# Nanobody swaps against a 3' 5' exonuclease from the *Fusarium fujikuroi* species complex

Target, 3' 5' exonuclease (possibly one domain of it), numbered sequentially: MQNLTSDVEVVNTIQGVKSLADGIAVLNASHRNALPLLYIDIDPQSLGPNGELNLLTIMLCYGPEYRRRLYLVDVNRLANQAFSSRGYYGASLRSILDSASYQKVVFDGVHDLQLMESVSEENSGEPGGWV

Starting nanobody, also numbered sequentially along the chain: QVQLQESGGGLVQAGGSLRLSCKASGIRVRLSNMTWYRQAPGKERELVALITTVSLAATVDSVKGRFTISRDNVQNTVYLEMNNLKPEDTAVYYCNAYDPYTDEEYWGQGTQVTVSS

Structure prediction before any mutation:
Amino acid sequence: MQNLTSDVEVVNTIQGVKSLADGIAVLNASHRNALPLLYIDIDPQSLGPNGELNLLTIMLCYGPEYRRRLYLVDVNRLANQAFSSRGYYGASLRSILDSASYQKVVFDGVHDLQLMESVSEENSGEPGGWV
Amino acid sequence: QVQLQESGGGLVQAGGSLRLSCKASGIRVRLSNMTWYRQAPGKERELVALITTVSLAATVDSVKGRFTISRDNVQNTVYLEMNNLKPEDTAVYYCNAYDPYTDEEYWGQGTQVTVSS
């Protein structure tokens, strides 16, 4: 099984986002590793020409073998729905990112949280009404 | 119409192995979140394993390291490989499909797994 391309997946549909949120929720319920489950990376290459967030990078590290998978969430295409769409278990990427019960590391943290909120409000027309 | 048909259940001695299959029609397993649940007599149905549309597979603690979920998109079938079976694994195992596009959910009829001590 070739791992080089199978370790990275683009998520550019609402279905994919809902499926990713569901997978993260189930993994988190059984996550017993010393390392955080989620690694979030937002850098200047993730931004569009007007400073809007275009890409959200999530790496998952899970299981006893510390398996790693990288997800590139296409915020440019999905806009607010990247964050607000809820899967079967009721989690969204917004609720996962906002919740302390999900162990995570956010690179470029404080600014990145502000960018995610700004994109969500600007694109969705749902200021503060994400549920 | 959507149908999920489980097979591969049966009687097995503790320490043994079984492979369950869930053949789908009317949906594509690649485009659904596919889940195995189990229900023992007198117990609530519980999640066992999930494989999502984004190639993320997860198992619950009680079966971690012993059960593996996988799918074959050509055969439109999801599998549960069960190794080192214990009497506590005795249950009816159900296949579930959740379509994240329609928010619709489908269930199979279940297959009995009995693990003798």

Every structure and every verdict on binding below is computed; no laboratory affinity measurement supports any of them.

## 1. P100K with Y101L

Both swaps sit in CDR3. In the starting design, Pro100 packs against the target's helical residues Gln15 and Lys18, and its backbone hydrogen-bonds to Lys18. Its neighbour Tyr101 rests on Gln15.

In silico, P100K together with Y101L should lower affinity for the target, and by a wide margin. The starting design stays the working design. The model does not settle on a trustworthy placement for this mutant, so there are no new contacts to read. One plausible problem is charge: Lys100 would bring a second positive group close to the target's Lys18. The pair cannot tell us how much Y101L matters.

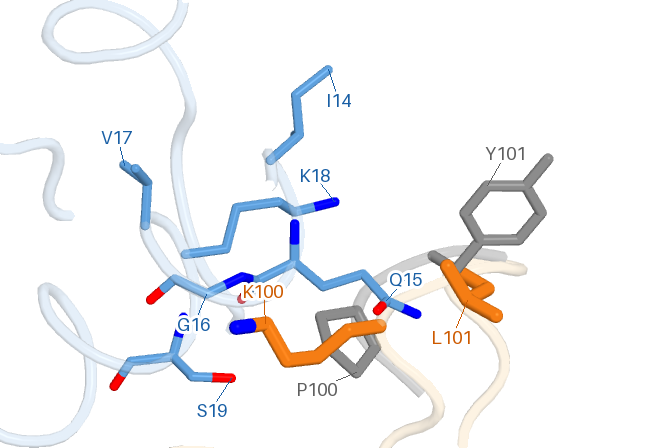
P100K and Y101L laid onto the earlier design's pose, with old side chains gray, new ones orange and the target's residues, including Gln15 and Lys18, blue. Each close-up shows one of several predicted models, with close polar atoms joined by dashes; the discussion ignores those that don't recur across predictions.

## 2. L50P

Leu50 lies in CDR2, where its greasy side chain packs on Val26, in a helix of the target.

With L50P, the predicted association of the nanobody with the target seems to deteriorate badly, and the swap is dropped. Again the model offers no reliable pose. Proline has a smaller side chain than leucine, so it probably fills the space beside Val26 less well.

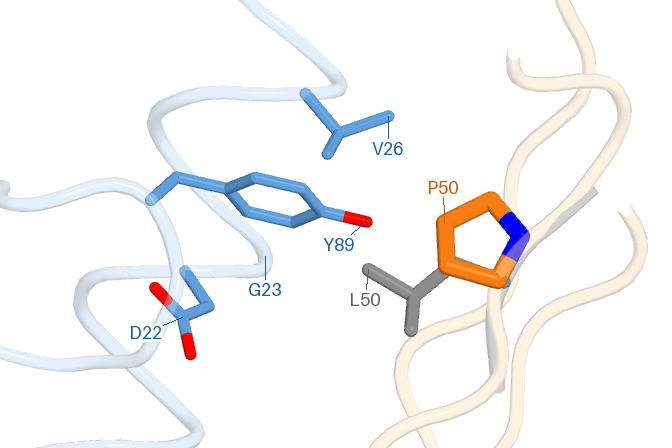
L50P in CDR2, shown with the target's Asp22, Gly23, Val26 and Tyr89.

## 3. Y98W

Tyr98, in CDR3, packs on Tyr88 in a loop of the target. The swap exchanges one aromatic side chain for a larger one.

Carrying Y98W, the binder is predicted to form an interaction with the target that is stronger than that of the working design. The swap is kept, and Trp98 becomes part of the working design. It now packs on the target's Lys18 and Gly87 as well as Tyr88. The salt bridge between the binder's Asp103 and the target's Lys18 disappears from the model, yet the verdict is still favorable. The likely reason is size: tryptophan offers a broader aromatic surface.

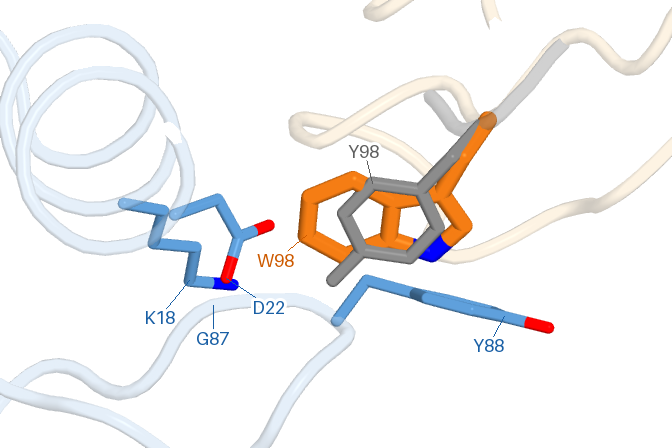
Y98W in CDR3, shown with the target's Lys18, Asp22, Gly87 and Tyr88.

## 4. S55N with L56I

These neighbours are in CDR2. Ser55 lies close to the target's Glu9, Arg69 and Tyr71, all in strands, but makes little real contact. Leu56 packs on Gly23 and Leu27 in a helix, and on Leu60 and Tyr62 in strands.

The S55N, L56I mutant, modelled in complex with the target, is seemingly a stronger binder than the working design. Both swaps are carried forward. Asn55 now hydrogen-bonds to Glu9, while Ile56 keeps Gly23, Leu27 and Leu60 and trades Tyr62 for Tyr71. Elsewhere, the Asp103 to Lys18 salt bridge returns and Leu50 loses its packing on the target's Asp22. Asparagine's polar side chain suits a charged partner such as Glu9, which may explain part of the gain, but this mutant cannot divide the credit between the two swaps.

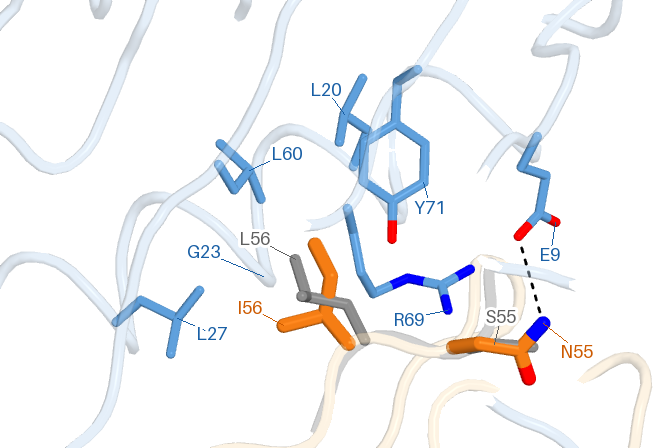
S55N and L56I in CDR2, shown with the target's Glu9, Gly23, Leu27, Leu60, Arg69 and Tyr71, among others.

## 5. A57V

Ala57, also in CDR2, sits near the target's Leu27 and Tyr62 without packing firmly on either.

Introducing A57V into the binder leaves its predicted affinity for the target about unchanged, so the working design keeps Ala57. Val57 is still only a loose neighbour of Leu27 and Tyr62, now with Arg67 nearby, and the binder's Leu47 gains packing on the target's Tyr89. The added bulk probably finds little surface to press against.

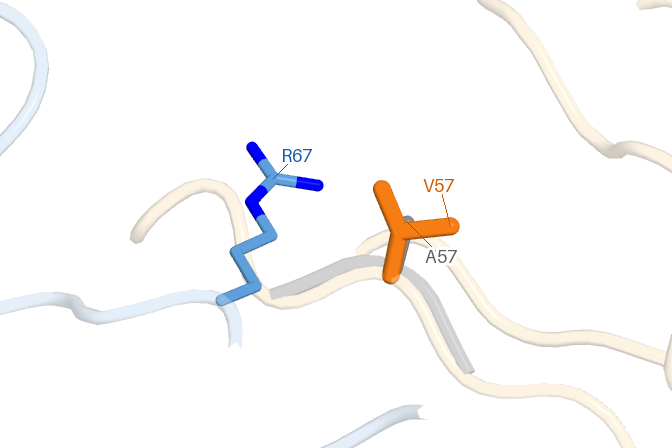
A57V in CDR2, shown with the target's Arg67.

## 6. T52V with Y101E

Thr52, in CDR2, packs on the target's helical Ser19. Tyr101, in CDR3, packs on Gln15.

In silico, T52V combined with Y101E should lower affinity for the target, and neither swap is kept. Val52 still packs on Ser19 and adds Gly23; Glu101 still packs on Gln15. The binder's Asn33 gains a hydrogen bond to the target's Asp22, while the Asp103 to Lys18 salt bridge is lost. These contacts do not clearly explain the drop, and the pair alone does not show which swap is responsible.

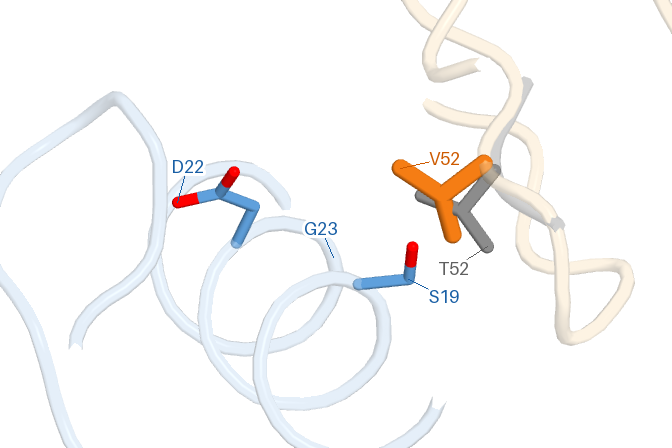
T52V, from the double mutant with Y101E, shown with the target's Ser19, Asp22 and Gly23.

## 7. P100E

This mutant returns to Pro100, which in the working design still packs on the target's Gln15 and Lys18 and hydrogen-bonds to Lys18 through its backbone. Here the new side chain is negative.

With P100E, the modelled association of the binder with the target seems to deteriorate sharply, and proline stays. Glu100 packs on Gln15, Lys18 and Ser19 and hydrogen-bonds to both the side chain and the backbone of Ser19. However, proline's backbone bond to Lys18 is gone, Trp98 no longer packs on Lys18, and Asn33 exchanges packing on Ser19 for a hydrogen bond to Asp22. Glu100 also lies near the target's Asp22, and repulsion between these like charges is a reasonable suspect.

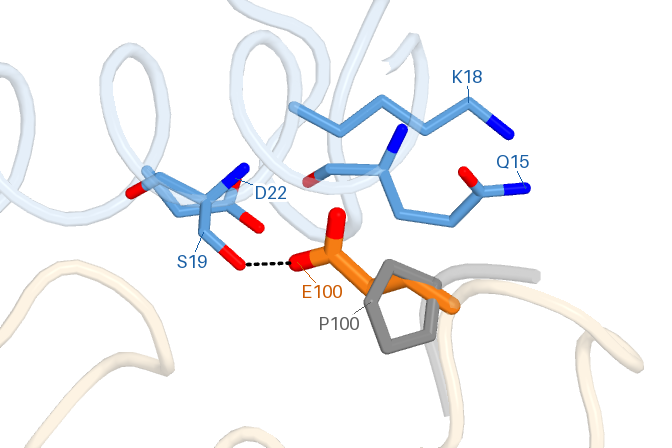
P100E in CDR3, shown with the target's Gln15, Lys18, Ser19 and Asp22.

## 8. T52S

Thr52 packs on the target's Ser19. Serine keeps the hydroxyl group but drops the methyl.

Carrying T52S, the binder is predicted to form an interaction with the target that is weaker than that of the working design, so Thr52 remains. Ser52 still packs on Ser19, and Asn33 even gains a hydrogen bond to Asp22. The listed contacts therefore do not account for the loss.

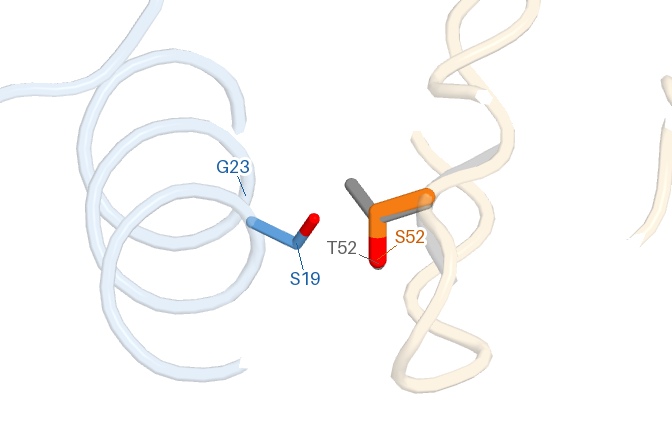
T52S in CDR2, shown with the target's Ser19 and Gly23.

## 9. Y101S

Tyr101 packs on the target's Gln15. This swap replaces a large aromatic side chain with a small polar one.

The Y101S mutant, modelled in complex with the target, is seemingly no different as a binder, and the working design is unchanged. Ser101 still packs on Gln15. The aromatic ring probably adds little at this spot.

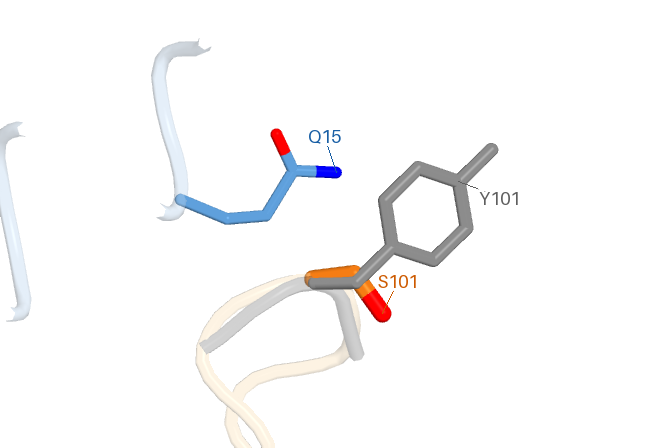
Y101S in CDR3, shown with the target's Gln15.

## 10. Y101E

The same tyrosine, with the same packing on Gln15, now gives way to a negative side chain, this time without a partner swap.

Introducing Y101E into the binder leaves its computed affinity for the target about the same, and Tyr101 stays. Glu101 packs on Gln15 as before, although the salt bridge between Asp103 and Lys18 is lost. Since Y101E alone appears neutral, T52V is the likelier source of the drop in mutant 6, though V52 was never tried by itself.

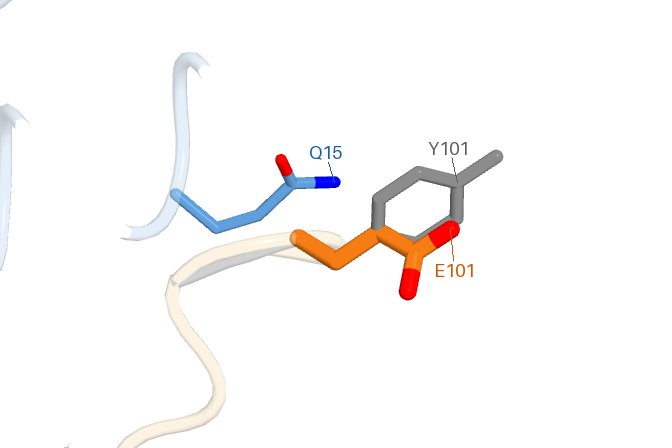
Y101E in CDR3, shown with the target's Gln15.

## 11. N55G with E105Q

Asn55, in CDR2, hydrogen-bonds to the target's Glu9. Glu105, in CDR3, both hydrogen-bonds to and packs on Tyr88.

In silico, N55G with E105Q should lower affinity for the target, and the working design retains Asn55 and Glu105. Gly55 merely sits near Arg69 and Tyr71, whereas Gln105 preserves both of its predecessor's contacts with Tyr88. Val54 gains a backbone hydrogen bond to Arg69. Losing the polar link to Glu9 is a plausible cause, but the two swaps were not separated.

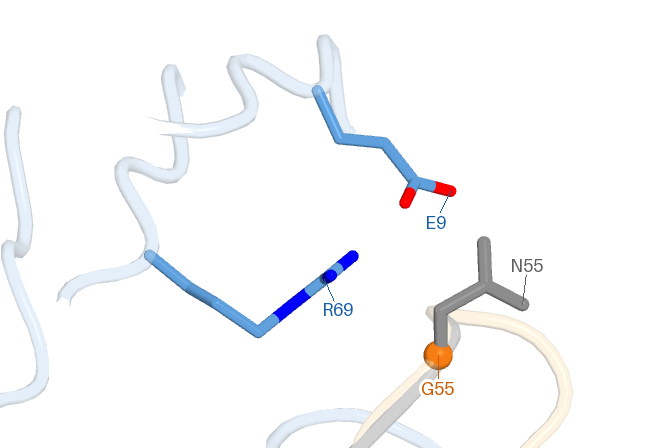
N55G, from the double mutant with E105Q, shown with the target's Glu9 and Arg69.

## 12. V54R with A57T

Val54, in CDR2, packs on the target's Glu9, Gly16, Ser19, Leu20 and Tyr71, and its backbone hydrogen-bonds to Tyr71. Ala57 is a loose neighbour of Leu27 and Tyr62.

With V54R and A57T, the predicted association of the binder with the target seems to deteriorate severely, and both swaps are discarded. No dependable pose emerges. Arginine is much longer than valine and charged, so it probably cannot fit where Val54 is so closely surrounded. A57T may also contribute.

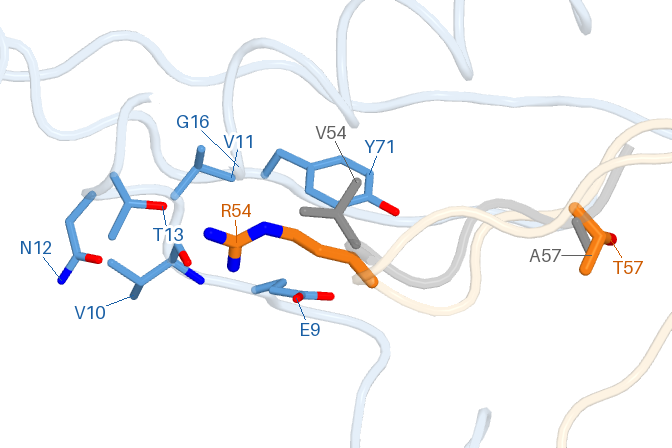
V54R and A57T laid onto the earlier design's pose, with the target's Glu9, Gly16 and Tyr71 among the residues drawn.

## 13. V54K

Val54, with the same wide set of contacts, is now swapped for lysine alone.

Carrying V54K, the binder is predicted to form an interaction with the target that is far weaker than that of the working design. Valine stays. Once more the model gives no pose worth interpreting. A long, charged side chain again looks like a poor replacement for a compact, greasy one, even with the negative Glu9 nearby.

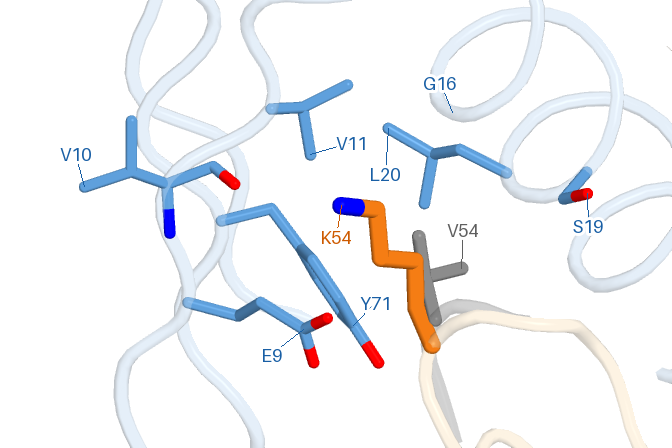
V54K laid onto the earlier design's pose, with the target's Glu9, Gly16, Ser19, Leu20 and Tyr71 among the residues drawn.

## 14. T35V

Thr35, in CDR1, lies near the target's Tyr89, in a loop, with only marginal contact.

The T35V mutant, modelled in complex with the target, is seemingly no different as a binder, and Thr35 is retained. Val35 is just as marginal, though Leu47 gains packing on Tyr89. With so little contact at stake, a near-neutral result is unsurprising.

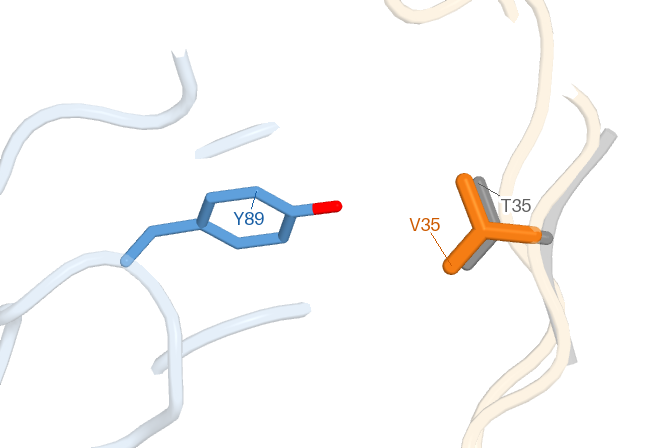
T35V in CDR1, shown with the target's Tyr89.

## 15. L50G with I56L

Leu50 packs on the target's Val26. Ile56 packs on Gly23, Leu27, Leu60 and Tyr71.

Introducing L50G and I56L into the binder greatly decreases its predicted affinity for the target, so neither is adopted. Gly50 has no lasting contact with the target, while Leu56 keeps all of isoleucine's partners and adds Tyr62. Asn33 gains a hydrogen bond to Asp22 and Val54 a backbone one to Arg69; the Asp103 to Lys18 salt bridge goes. The lost side chain at position 50 is the likelier culprit, but the pair does not prove it.

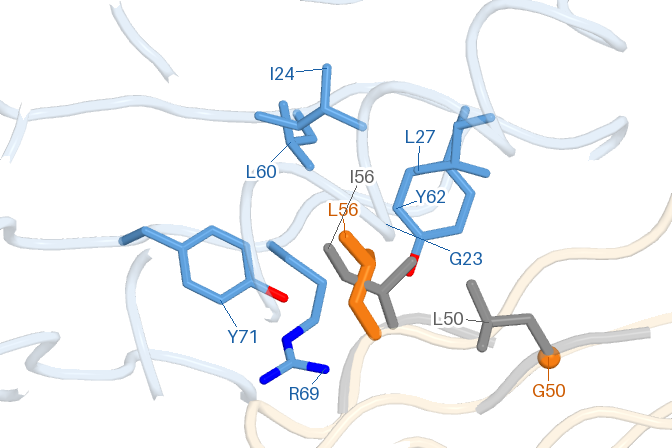
L50G and I56L in CDR2, shown with the target's Gly23, Leu27, Leu60, Tyr62 and Tyr71, among others.

## 16. N55L

Asn55 hydrogen-bonds to the target's Glu9. Leucine is of similar size but greasy.

In silico, N55L should lower affinity for the target by a large amount, and asparagine stays. Leu55 lingers near Glu9, Arg69 and Tyr71 without firm contact. Asn33 gains its bond to Asp22, and the Asp103 to Lys18 salt bridge is lost. Leucine's side chain cannot hydrogen-bond to Glu9, which probably makes it a poor match for these polar surroundings.

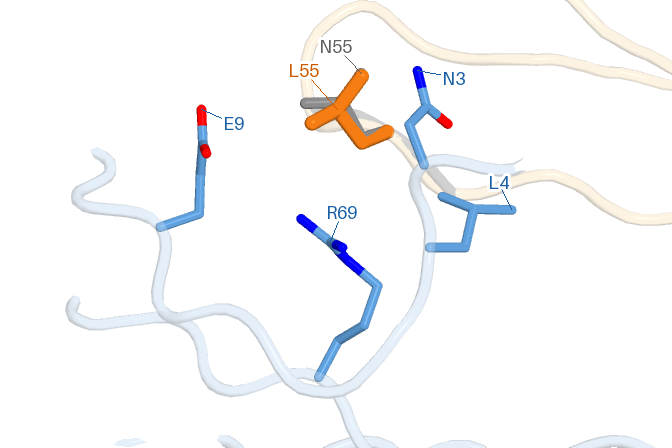
N55L in CDR2, shown with the target's Glu9 and Arg69, among others.

## The overall best design

The best design carries Y98W, S55N and L56I, and is predicted to bind far better than the starting nanobody.

Final nanobody: QVQLQESGGGLVQAGGSLRLSCKASGIRVRLSNMTWYRQAPGKERELVALITTVNIAATVDSVKGRFTISRDNVQNTVYLEMNNLKPEDTAVYYCNAWDPYTDEEYWGQGTQVTVSS

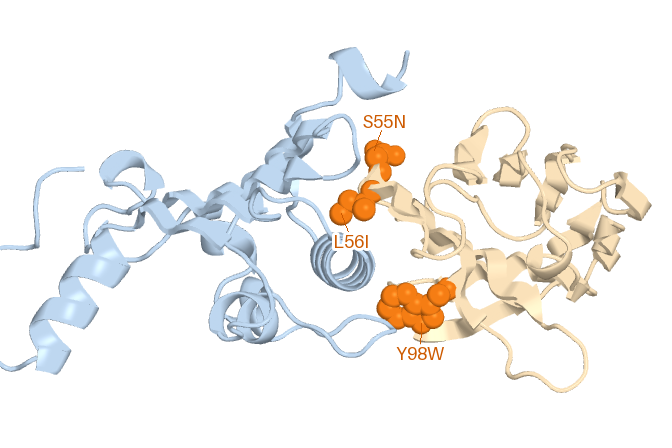
The whole final complex, with the target pale blue, the binder pale orange and the side chains that differ from the start shown as orange spheres.

## What this target wants from a binder

The predictions favor a CDR2 that presents compact, greasy side chains to the target's helix and neighbouring strands. Position 54 wants valine or something similarly small and uncharged; lysine fails there alone, and arginine fails in company. Position 50 appears to need leucine's bulk against Val26, since proline is heavily penalized, as is glycine in a pair. Position 56 accepts isoleucine in the best design, but its own contribution is never isolated.

Position 55 favors a polar side chain that can reach Glu9. Asparagine does so, leucine is a poor substitute, and glycine loses the bond in a weaker pair. Threonine is the best choice tried at position 52, for reasons the contacts leave unclear.

In CDR3, a broad aromatic side chain at 98 suits Tyr88 and its surroundings, and proline at 100 should be left alone: glutamate there is costly, and lysine fails alongside Y101L. Position 101 is more forgiving, tolerating serine or glutamate. Positions 35 and 57 gain nothing from valine.

Some contacts persist in the final model but were never tested by a swap, such as Asp61's salt bridge with the target's Arg32 and Thr53's hydrogen bond to Ser19. They are sensible to preserve, not proven essential. Finally, counting contacts can mislead: the Asp103 to Lys18 salt bridge vanishes in mutants predicted to be better, unchanged and worse alike.